A phenylalanine on a helix of GDP-mannose 4,6-dehydratase, from an uncultured Desulfovibrio species, marks the site studied here, a run of hydrophobic side chains bordered by charged ones. A 64-residue minibinder lays two helices against it.

Target sequence: MTHTLLVTGGAGFIGSAVVREVLAASAWRVVNVDKLTYSGNPASLTDVADSPRYHFIQADIADAAAMRAAFEIFEPDAVMHLAAESHVDRSIDSPAAFLETNVRGTFILLEEARRYWKSLLATAPAKARDFRFHHISTDEVFGDLPLDRPELRF

Starting binder: QELNSPFRKDLIKTPQKILKDMEEFMKLFLEKFGDSDDEELKKIFKEAQEYYKKYKDLFEELKQ

Folding the sequences together gives this model.
Amino acid sequence: MTHTLLVTGGAGFIGSAVVREVLAASAWRVVNVDKLTYSGNPASLTDVADSPRYHFIQADIADAAAMRAAFEIFEPDAVMHLAAESHVDRSIDSPAAFLETNVRGTFILLEEARRYWKSLLATAPAKARDFRFHHISTDEVFGDLPLDRPELRF
Amino acid sequence: QELNSPFRKDLIKTPQKILKDMEEFMKLFLEKFGDSDDEELKKIFKEAQEYYKKYKDLFEELKQ
């Protein structure tokens, strides 16, 4: 059975490194969800774009219907959510953006993950038991990146 | 009994991080903008308080 990782924010600097590492070091399928409205470019992952284990969804995590569809289609075993803005002390420089992107977007993603998990309780209890949601912040940049820690390798 | 949360200890760490960041955001917001009459800033703070409650309710439900 192929395991599937859903990555949000995977077209960013840290996120693209995570996507490459998972595809190189494991047999996992990666579903990368990214909005791409300003700085994102699917070509930033050109080296993995043709992999049969890589899938890209252009969507905003605040779009509950798009996220629900992603969960229904790909049935991930884990979610890795990469925060768009991690430094809370900088959040007051653009407080509306922090609220919309980090707070509201993450909440919607969590609600859709919960809905999906509840459906797994009925259809795949063992998968529901093993399901993981992992929130990554830039506060973990100092050698605590998931790529460098054995317990975060798939 | 619901002995295992679907968001087990890994998500429990995530809840603590999310709530801590929101608490710090609201603290910093009040320090910088607490005396402002700006309606947009008041709306932002009110929404932050509402989401803080939403997150707390969500994480409490998941612990059951």

All structures here are computed, and every effect on binding is an estimate that no experiment has checked. Each design makes swaps in the working design, the best binder up to that point. Residues numbered up to 64 below are the binder's, and those with higher numbers are the target's.

## Design 1: Met22 and Leu58

What happens with tyrosine in place of Met22 and arginine in place of Leu58?

Prediction: The modelled interface deteriorates sharply, and the starting binder stays. Met22 originally touches the target's Val103, and Leu58 lies against Phe107, Leu110 and Arg114. The variant cannot be placed reliably, so its contacts are unknown. A bulky ring or a positive charge near Arg114 could be responsible.

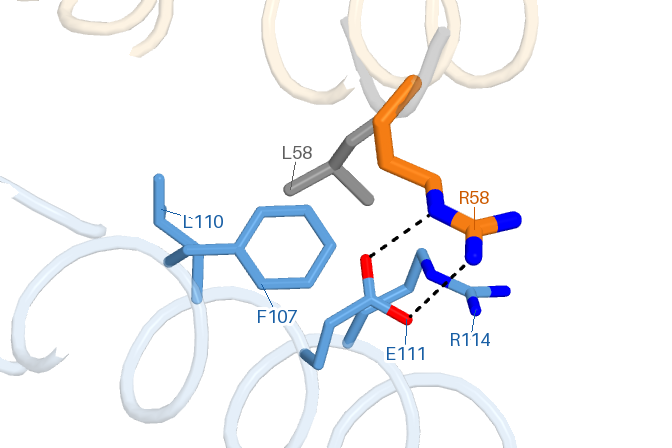
Arginine (orange) in place of Leu58 (gray), with the target's Phe107, Leu110, Glu111 and Arg114 in blue. These views use one predicted model apiece and draw its polar contacts as dashes; a bond that most other predictions lack is treated as absent in the text.

## Design 2: Arg8 and Ile44

How does the binder fare with histidine in place of Arg8 and tryptophan in place of Ile44?

Prediction: It comes out behind, and neither swap is kept. Position 8 has no lasting target contact either way. Tryptophan retains isoleucine's contacts with the target's Pro95 and Ala96 and adds Leu99. That leucine gains Phe25 but loses Glu47, while Phe59 leaves Leu110, so the large ring may be rearranging the packing.

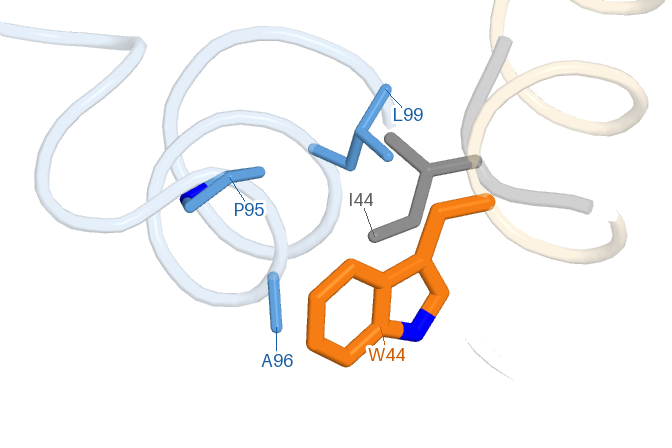
Tryptophan in place of Ile44, beside the target's Pro95, Ala96 and Leu99.

## Design 3: Tyr55 and Leu58

What follows from phenylalanine in place of Tyr55 and glutamine in place of Leu58?

Prediction: The predicted effect is negative, so both are dropped. Phenylalanine still meets the target's Val103 and Phe107 but lacks the hydroxyl that bonds to their backbone. Glutamine trades leucine's packing for a hydrogen bond to Glu111. The binder also shifts, gaining contacts with Trp117, Arg132 and Phe133. Lost hydrophobic packing at position 58 is a plausible cost, though neither swap is isolated.

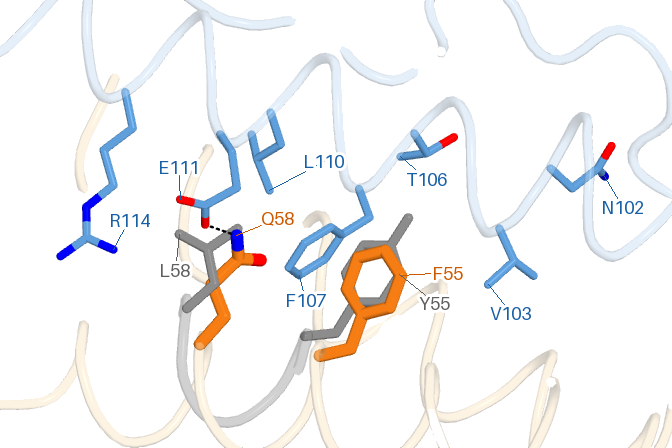
Phenylalanine in place of Tyr55 and glutamine in place of Leu58, near the target's Val103, Phe107 and Glu111.

## Design 4: Ile18

What does methionine in place of Ile18 do?

Prediction: The modelled interface improves, and this becomes the working design. Isoleucine, on the first helix, only grazes the target's His135, whereas methionine settles against Val103 and Thr106. Its longer, unbranched side chain probably reaches a surface that isoleucine cannot.

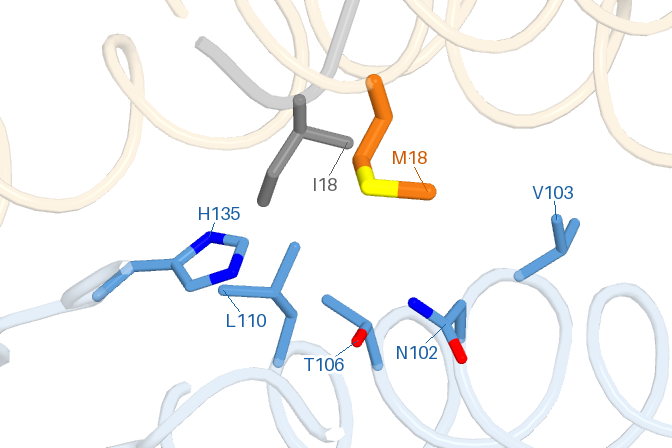
Methionine in place of Ile18, with the target's Val103, Thr106 and His135.

## Design 5: Phe33 and Glu61

What comes of tyrosine in place of Phe33 and aspartate in place of Glu61?

Prediction: The design comes out about level, and neither swap is retained. Tyrosine stays against the target's Ile92 and adds a hydrogen bond to its backbone, while aspartate preserves the salt bridge to Arg114. The new bond may merely replace one with water.

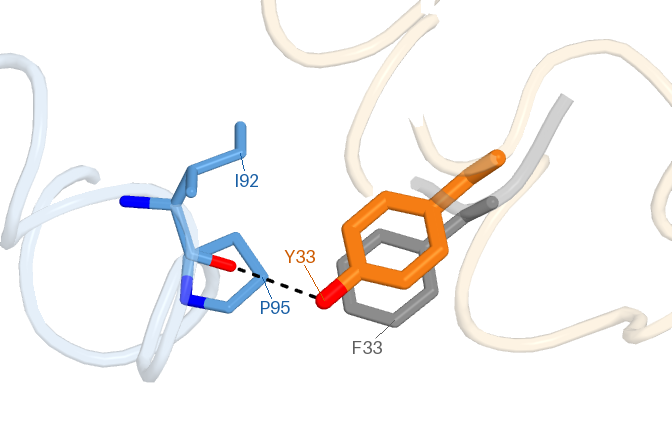
Tyrosine in place of Phe33, beside the target's Ile92 and Pro95.

## Design 6: Asp21 and Tyr55

How does the interface respond to proline in place of both Asp21 and Tyr55?

Prediction: The predicted effect is strongly negative, and the working design stands. Asp21 normally touches the target's Val88, and Tyr55 holds Val103 and Phe107, but the variant finds no dependable binding position. Proline lacks the backbone hydrogen that a helix needs, so one in each helix probably distorts the fold.

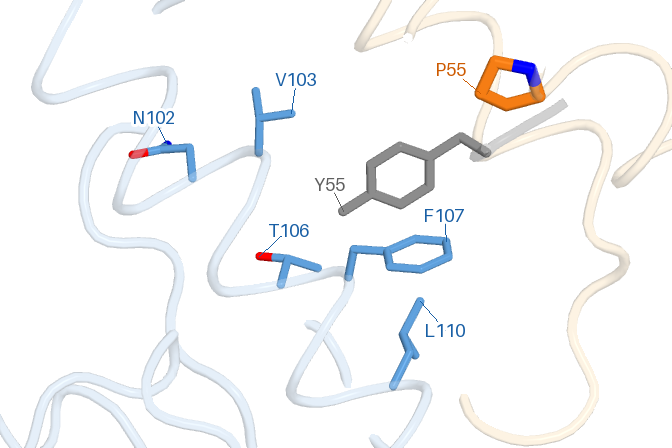
Proline in place of Tyr55, overlaid on the earlier design's pose near the target's Val103 and Phe107.

## Design 7: Glu61

What does aspartate in place of Glu61 do alone?

Prediction: The modelled interface is essentially unchanged in quality, so glutamate stays. Either acid pairs with the target's Arg114, suggesting that this bridge tolerates a shorter side chain. New contacts from Glu2 and Ser5 around the target's Trp117 bring no evident benefit.

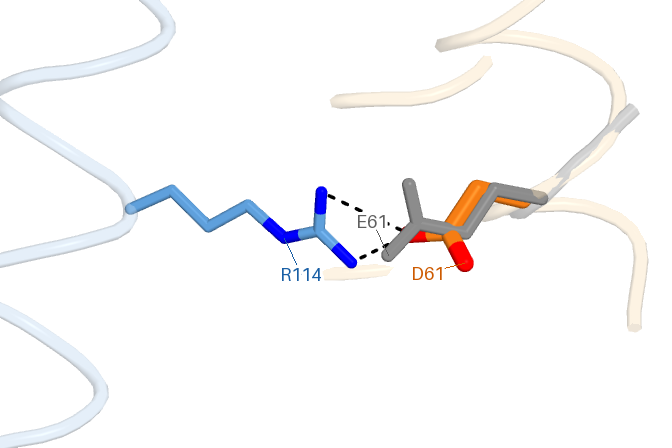
Aspartate in place of Glu61, with the target's Arg114.

## Design 8: Phe25

What is the effect of methionine in place of Phe25?

Prediction: The design falls far behind and is discarded. Phe25, on the first helix, nestles among the target's Ser91, Ile92, Pro95 and Phe98, and without it the model cannot settle on a bound arrangement. Methionine is hydrophobic too, so this patch appears to need the ring's breadth and rigidity.

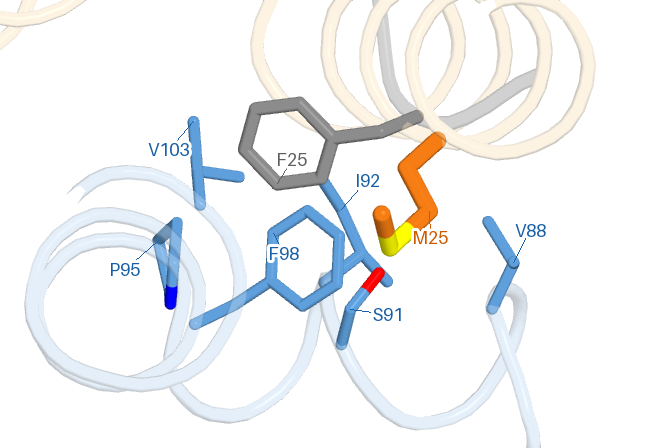
Methionine in place of Phe25, overlaid on the earlier design's pose among the target's Ser91, Ile92, Pro95 and Phe98.

## Design 9: Thr14

How does tryptophan in place of Thr14 fare?

Prediction: The modelled interface deteriorates, and threonine remains. Both residues touch the target's Leu110 and His135 and hydrogen-bond to the histidine, and tryptophan also reaches Thr106. These contacts do not explain the setback.

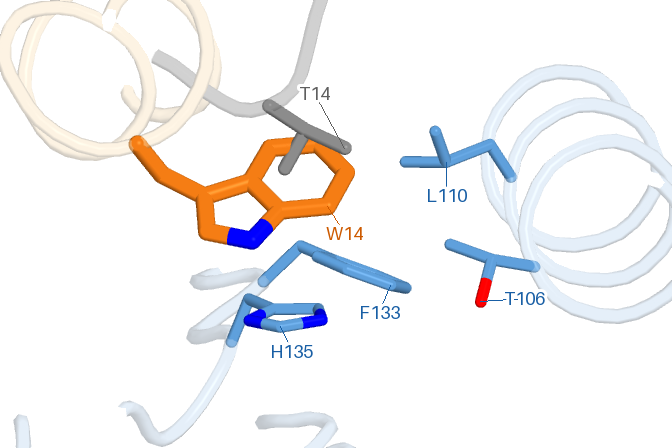
Tryptophan in place of Thr14, near the target's Thr106, Leu110, Phe133 and His135.

## Design 10: Lys32 and Tyr55

What happens with phenylalanine in place of Lys32 and isoleucine in place of Tyr55?

Prediction: A large negative effect is predicted, and both swaps are dropped. Position 32 still touches the target's Ile92 but loses its salt bridge to Asp93. Isoleucine at 55 keeps only Phe107, giving up Val103 and the backbone hydrogen bonds. It may be too short to stand in for a ring, although either swap could contribute.

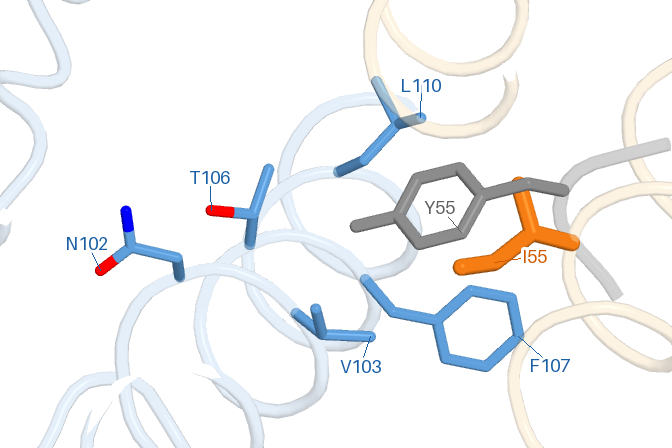
Isoleucine in place of Tyr55, with the target's Val103, Thr106 and Phe107.

## Design 11: Ser5 and Leu28

What follows from leucine in place of Ser5 and isoleucine in place of Leu28?

Prediction: The design comes out far behind, leaving the working design as it is. Ser5, in a loop, brushes the target's Trp117 and Arg129, while leucine finds no regular partner. Position 28 keeps Ile92 but loses Val88. Isoleucine's branching near the backbone may suit the helix less well, but such modest changes hardly explain so large a drop.

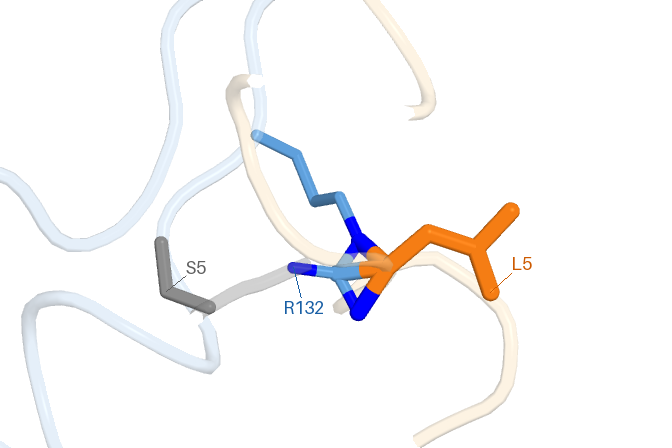
Leucine in place of Ser5, with the target's Arg132 and the old binder overlaid on the new pose.

## Design 12: Asp21 and Tyr51

What comes of glutamine in place of Asp21 and leucine in place of Tyr51?

Prediction: The predicted effect is positive, and both enter the working design. Glutamine keeps contact with the target's Val88. Leucine retains Val103 and Arg104 while exchanging Phe107 for Leu99. Elsewhere, Lys17 gains bonds to Glu140 and the backbone of His135, Glu2 meets Trp117, and Lys32 loses its bridge to Asp93. A better fit near Leu99 or the removal of a negative charge could help, but the credit cannot be divided.

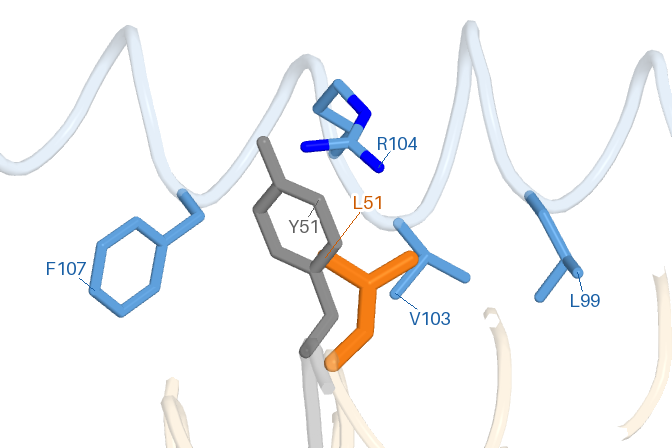
Leucine in place of Tyr51, among the target's Leu99, Val103, Arg104 and Phe107.

## Design 13: Lys17 and Tyr55

How does the binder fare with isoleucine in place of Lys17 and phenylalanine in place of Tyr55?

Prediction: The predicted effect is roughly neutral, and neither is adopted. Isoleucine still touches the target's His135 but loses lysine's polar bonds, while Lys13 takes over the bridge to Glu140. Phenylalanine rests against Val103, Thr106 and Phe107 without hydrogen bonds. The ring at 55 thus seems more important than its hydroxyl, which points toward glutamine as the trouble in design 3.

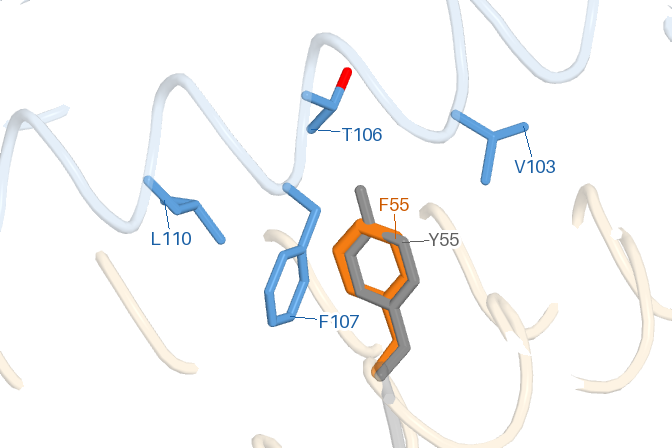
Phenylalanine in place of Tyr55, beside the target's Val103, Thr106, Phe107 and Leu110.

## Design 14: Leu51 and Tyr55

What is the effect of arginine in place of Leu51 and histidine in place of Tyr55?

Prediction: The modelled interface deteriorates severely, and both are discarded. The original pair covers the target's Leu99, Val103, Arg104 and Phe107, whereas the variant has no trustworthy placement. More polar side chains probably suit this largely hydrophobic strip poorly, and arginine may also repel Arg104.

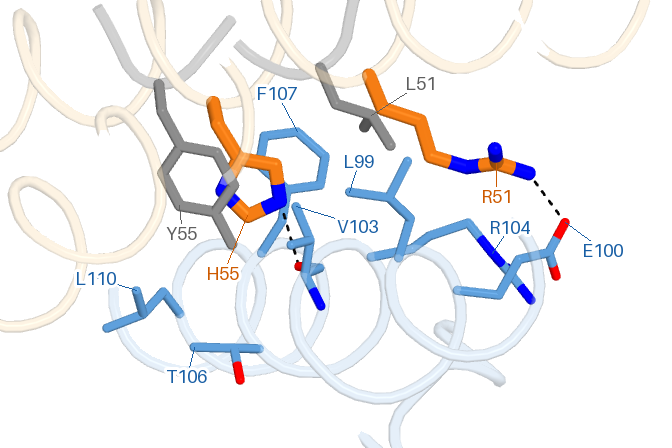
Arginine in place of Leu51 and histidine in place of Tyr55, near the target's Leu99, Val103, Arg104 and Phe107.

## Design 15: Pro15 and Glu24

What happens with valine in place of Pro15 and arginine in place of Glu24?

Prediction: This pair comes out ahead and joins the working design. Arginine keeps contact with the target's Val88 and adds a salt bridge to Asp89. Valine lightly touches Leu110, where proline has no stable contact. Thr14 gains Phe133 but loses its hydrogen bond to His135, among other adjustments. Both the complementary charge and a more regular first helix may contribute.

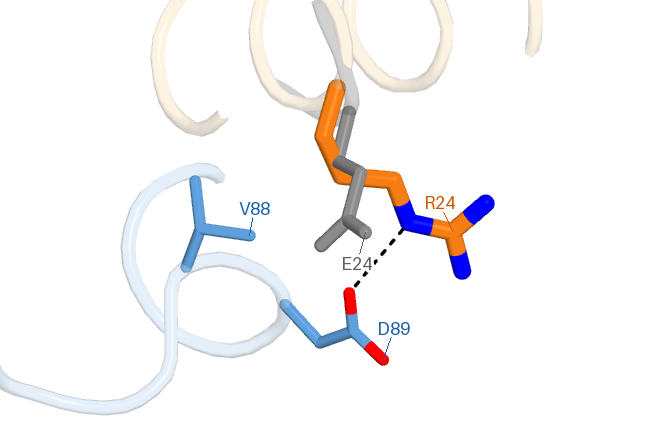
Arginine in place of Glu24, with the target's Val88 and Asp89.

## Design 16: Arg24

What does lysine in place of Arg24 do?

Prediction: The two come out about even, so arginine stays. Lysine touches the target's Val88 without bridging to Asp89, and Leu28 moves from Asp89 to Val88. The bridge therefore looks dispensable, and the gain in design 15 may owe more to removing glutamate or proline.

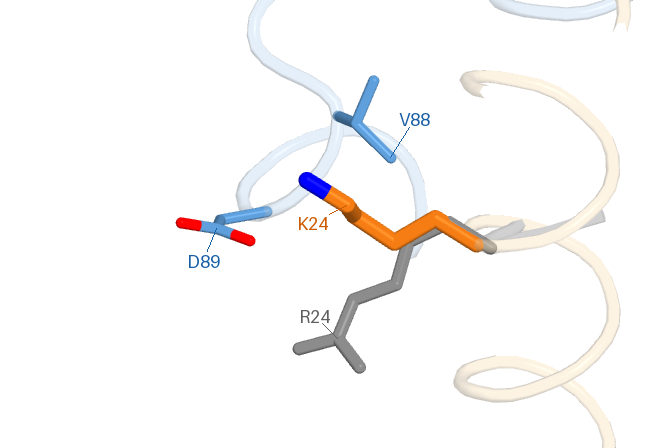
Lysine in place of Arg24, beside the target's Val88 and Asp89.

## Design 17: Gln21 and Leu58

What follows from asparagine in place of Gln21 and aspartate in place of Leu58?

Prediction: The predicted effect is negative, and neither is kept. Asparagine rests on the target's Val88, which glutamine now only skims. Aspartate gives up Phe107 and brings a negative charge close to Glu111. Leu51, Lys54 and Tyr55 also lose interactions, suggesting that repulsion and lost packing loosen the second helix.

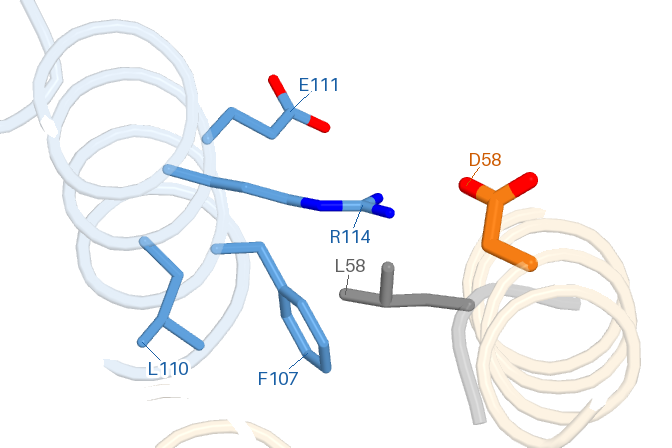
Aspartate in place of Leu58, near the target's Phe107, Leu110, Glu111 and Arg114.

## Design 18: Leu51 and Lys54

How does the interface respond to phenylalanine in place of Leu51 and arginine in place of Lys54?

Prediction: The modelled interface holds about steady, and the working design stands. Phenylalanine keeps the target's Val103 and Arg104 and trades Leu99 for Phe107, while Ile44 picks up Leu99. Arginine, like lysine, touches Phe107, but it sits near the positive Arg104. Any gains and costs appear to cancel.

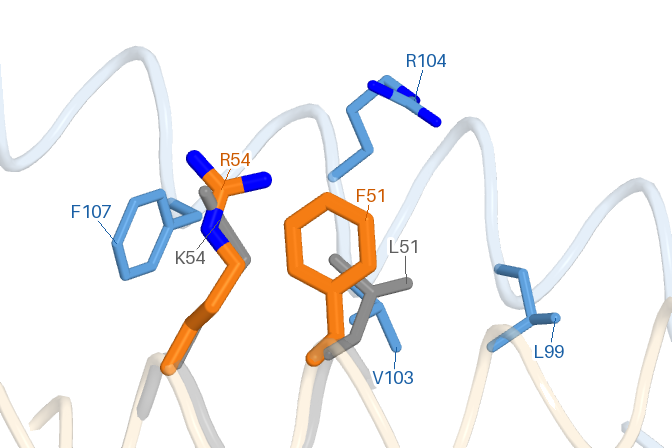
Phenylalanine in place of Leu51 and arginine in place of Lys54, with the target's Leu99, Val103, Arg104 and Phe107.

## What the predictions favor

Design 15 is the best overall, far ahead of the starting binder in the prediction. It carries the new residues Val15, Met18, Gln21, Arg24 and Leu51.

Final binder: QELNSPFRKDLIKTVQKMLKQMERFMKLFLEKFGDSDDEELKKIFKEAQELYKKYKDLFEELKQ

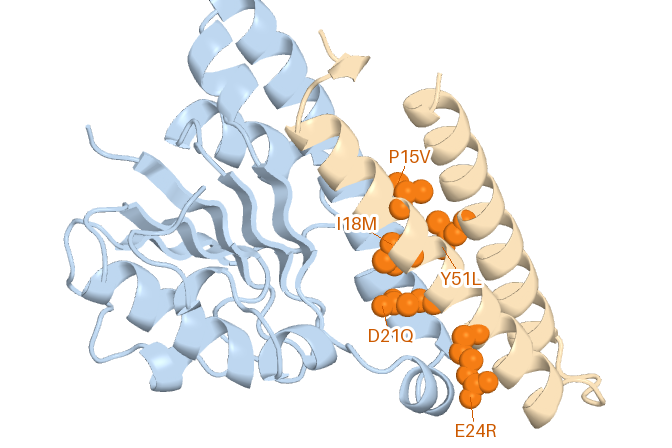
The whole final complex, with the target pale blue, the binder pale orange and side chains that differ from the start as orange spheres.

The predictions favor hydrophobic cover of the target from Ile92 to Leu110. On the binder's first helix, that means phenylalanine at 25 against Pro95 and Phe98, and a flexible methionine at 18 reaching Val103 and Thr106. On the second, they favor leucine or phenylalanine at 51, tyrosine or phenylalanine at 55 and leucine at 58, although that evidence comes from paired swaps.

The polar border appears more forgiving. Either acid serves at 61 opposite the target's Arg114, and either arginine or lysine serves at 24 near Asp89. Valine at 15 and glutamine at 21 are each supported only alongside a partner swap.

The modelled results argue against prolines within the contacting stretches of helix, loss of the ring at 25 or 55, and polar or charged residues at 58. Designs with tryptophan at 14 or 44, arginine at 51 with histidine at 55, or leucine at 5 with isoleucine at 28 also fall behind. An added contact does not by itself raise predicted affinity, and this target appears to reward side chains whose shape fits its hydrophobic strip.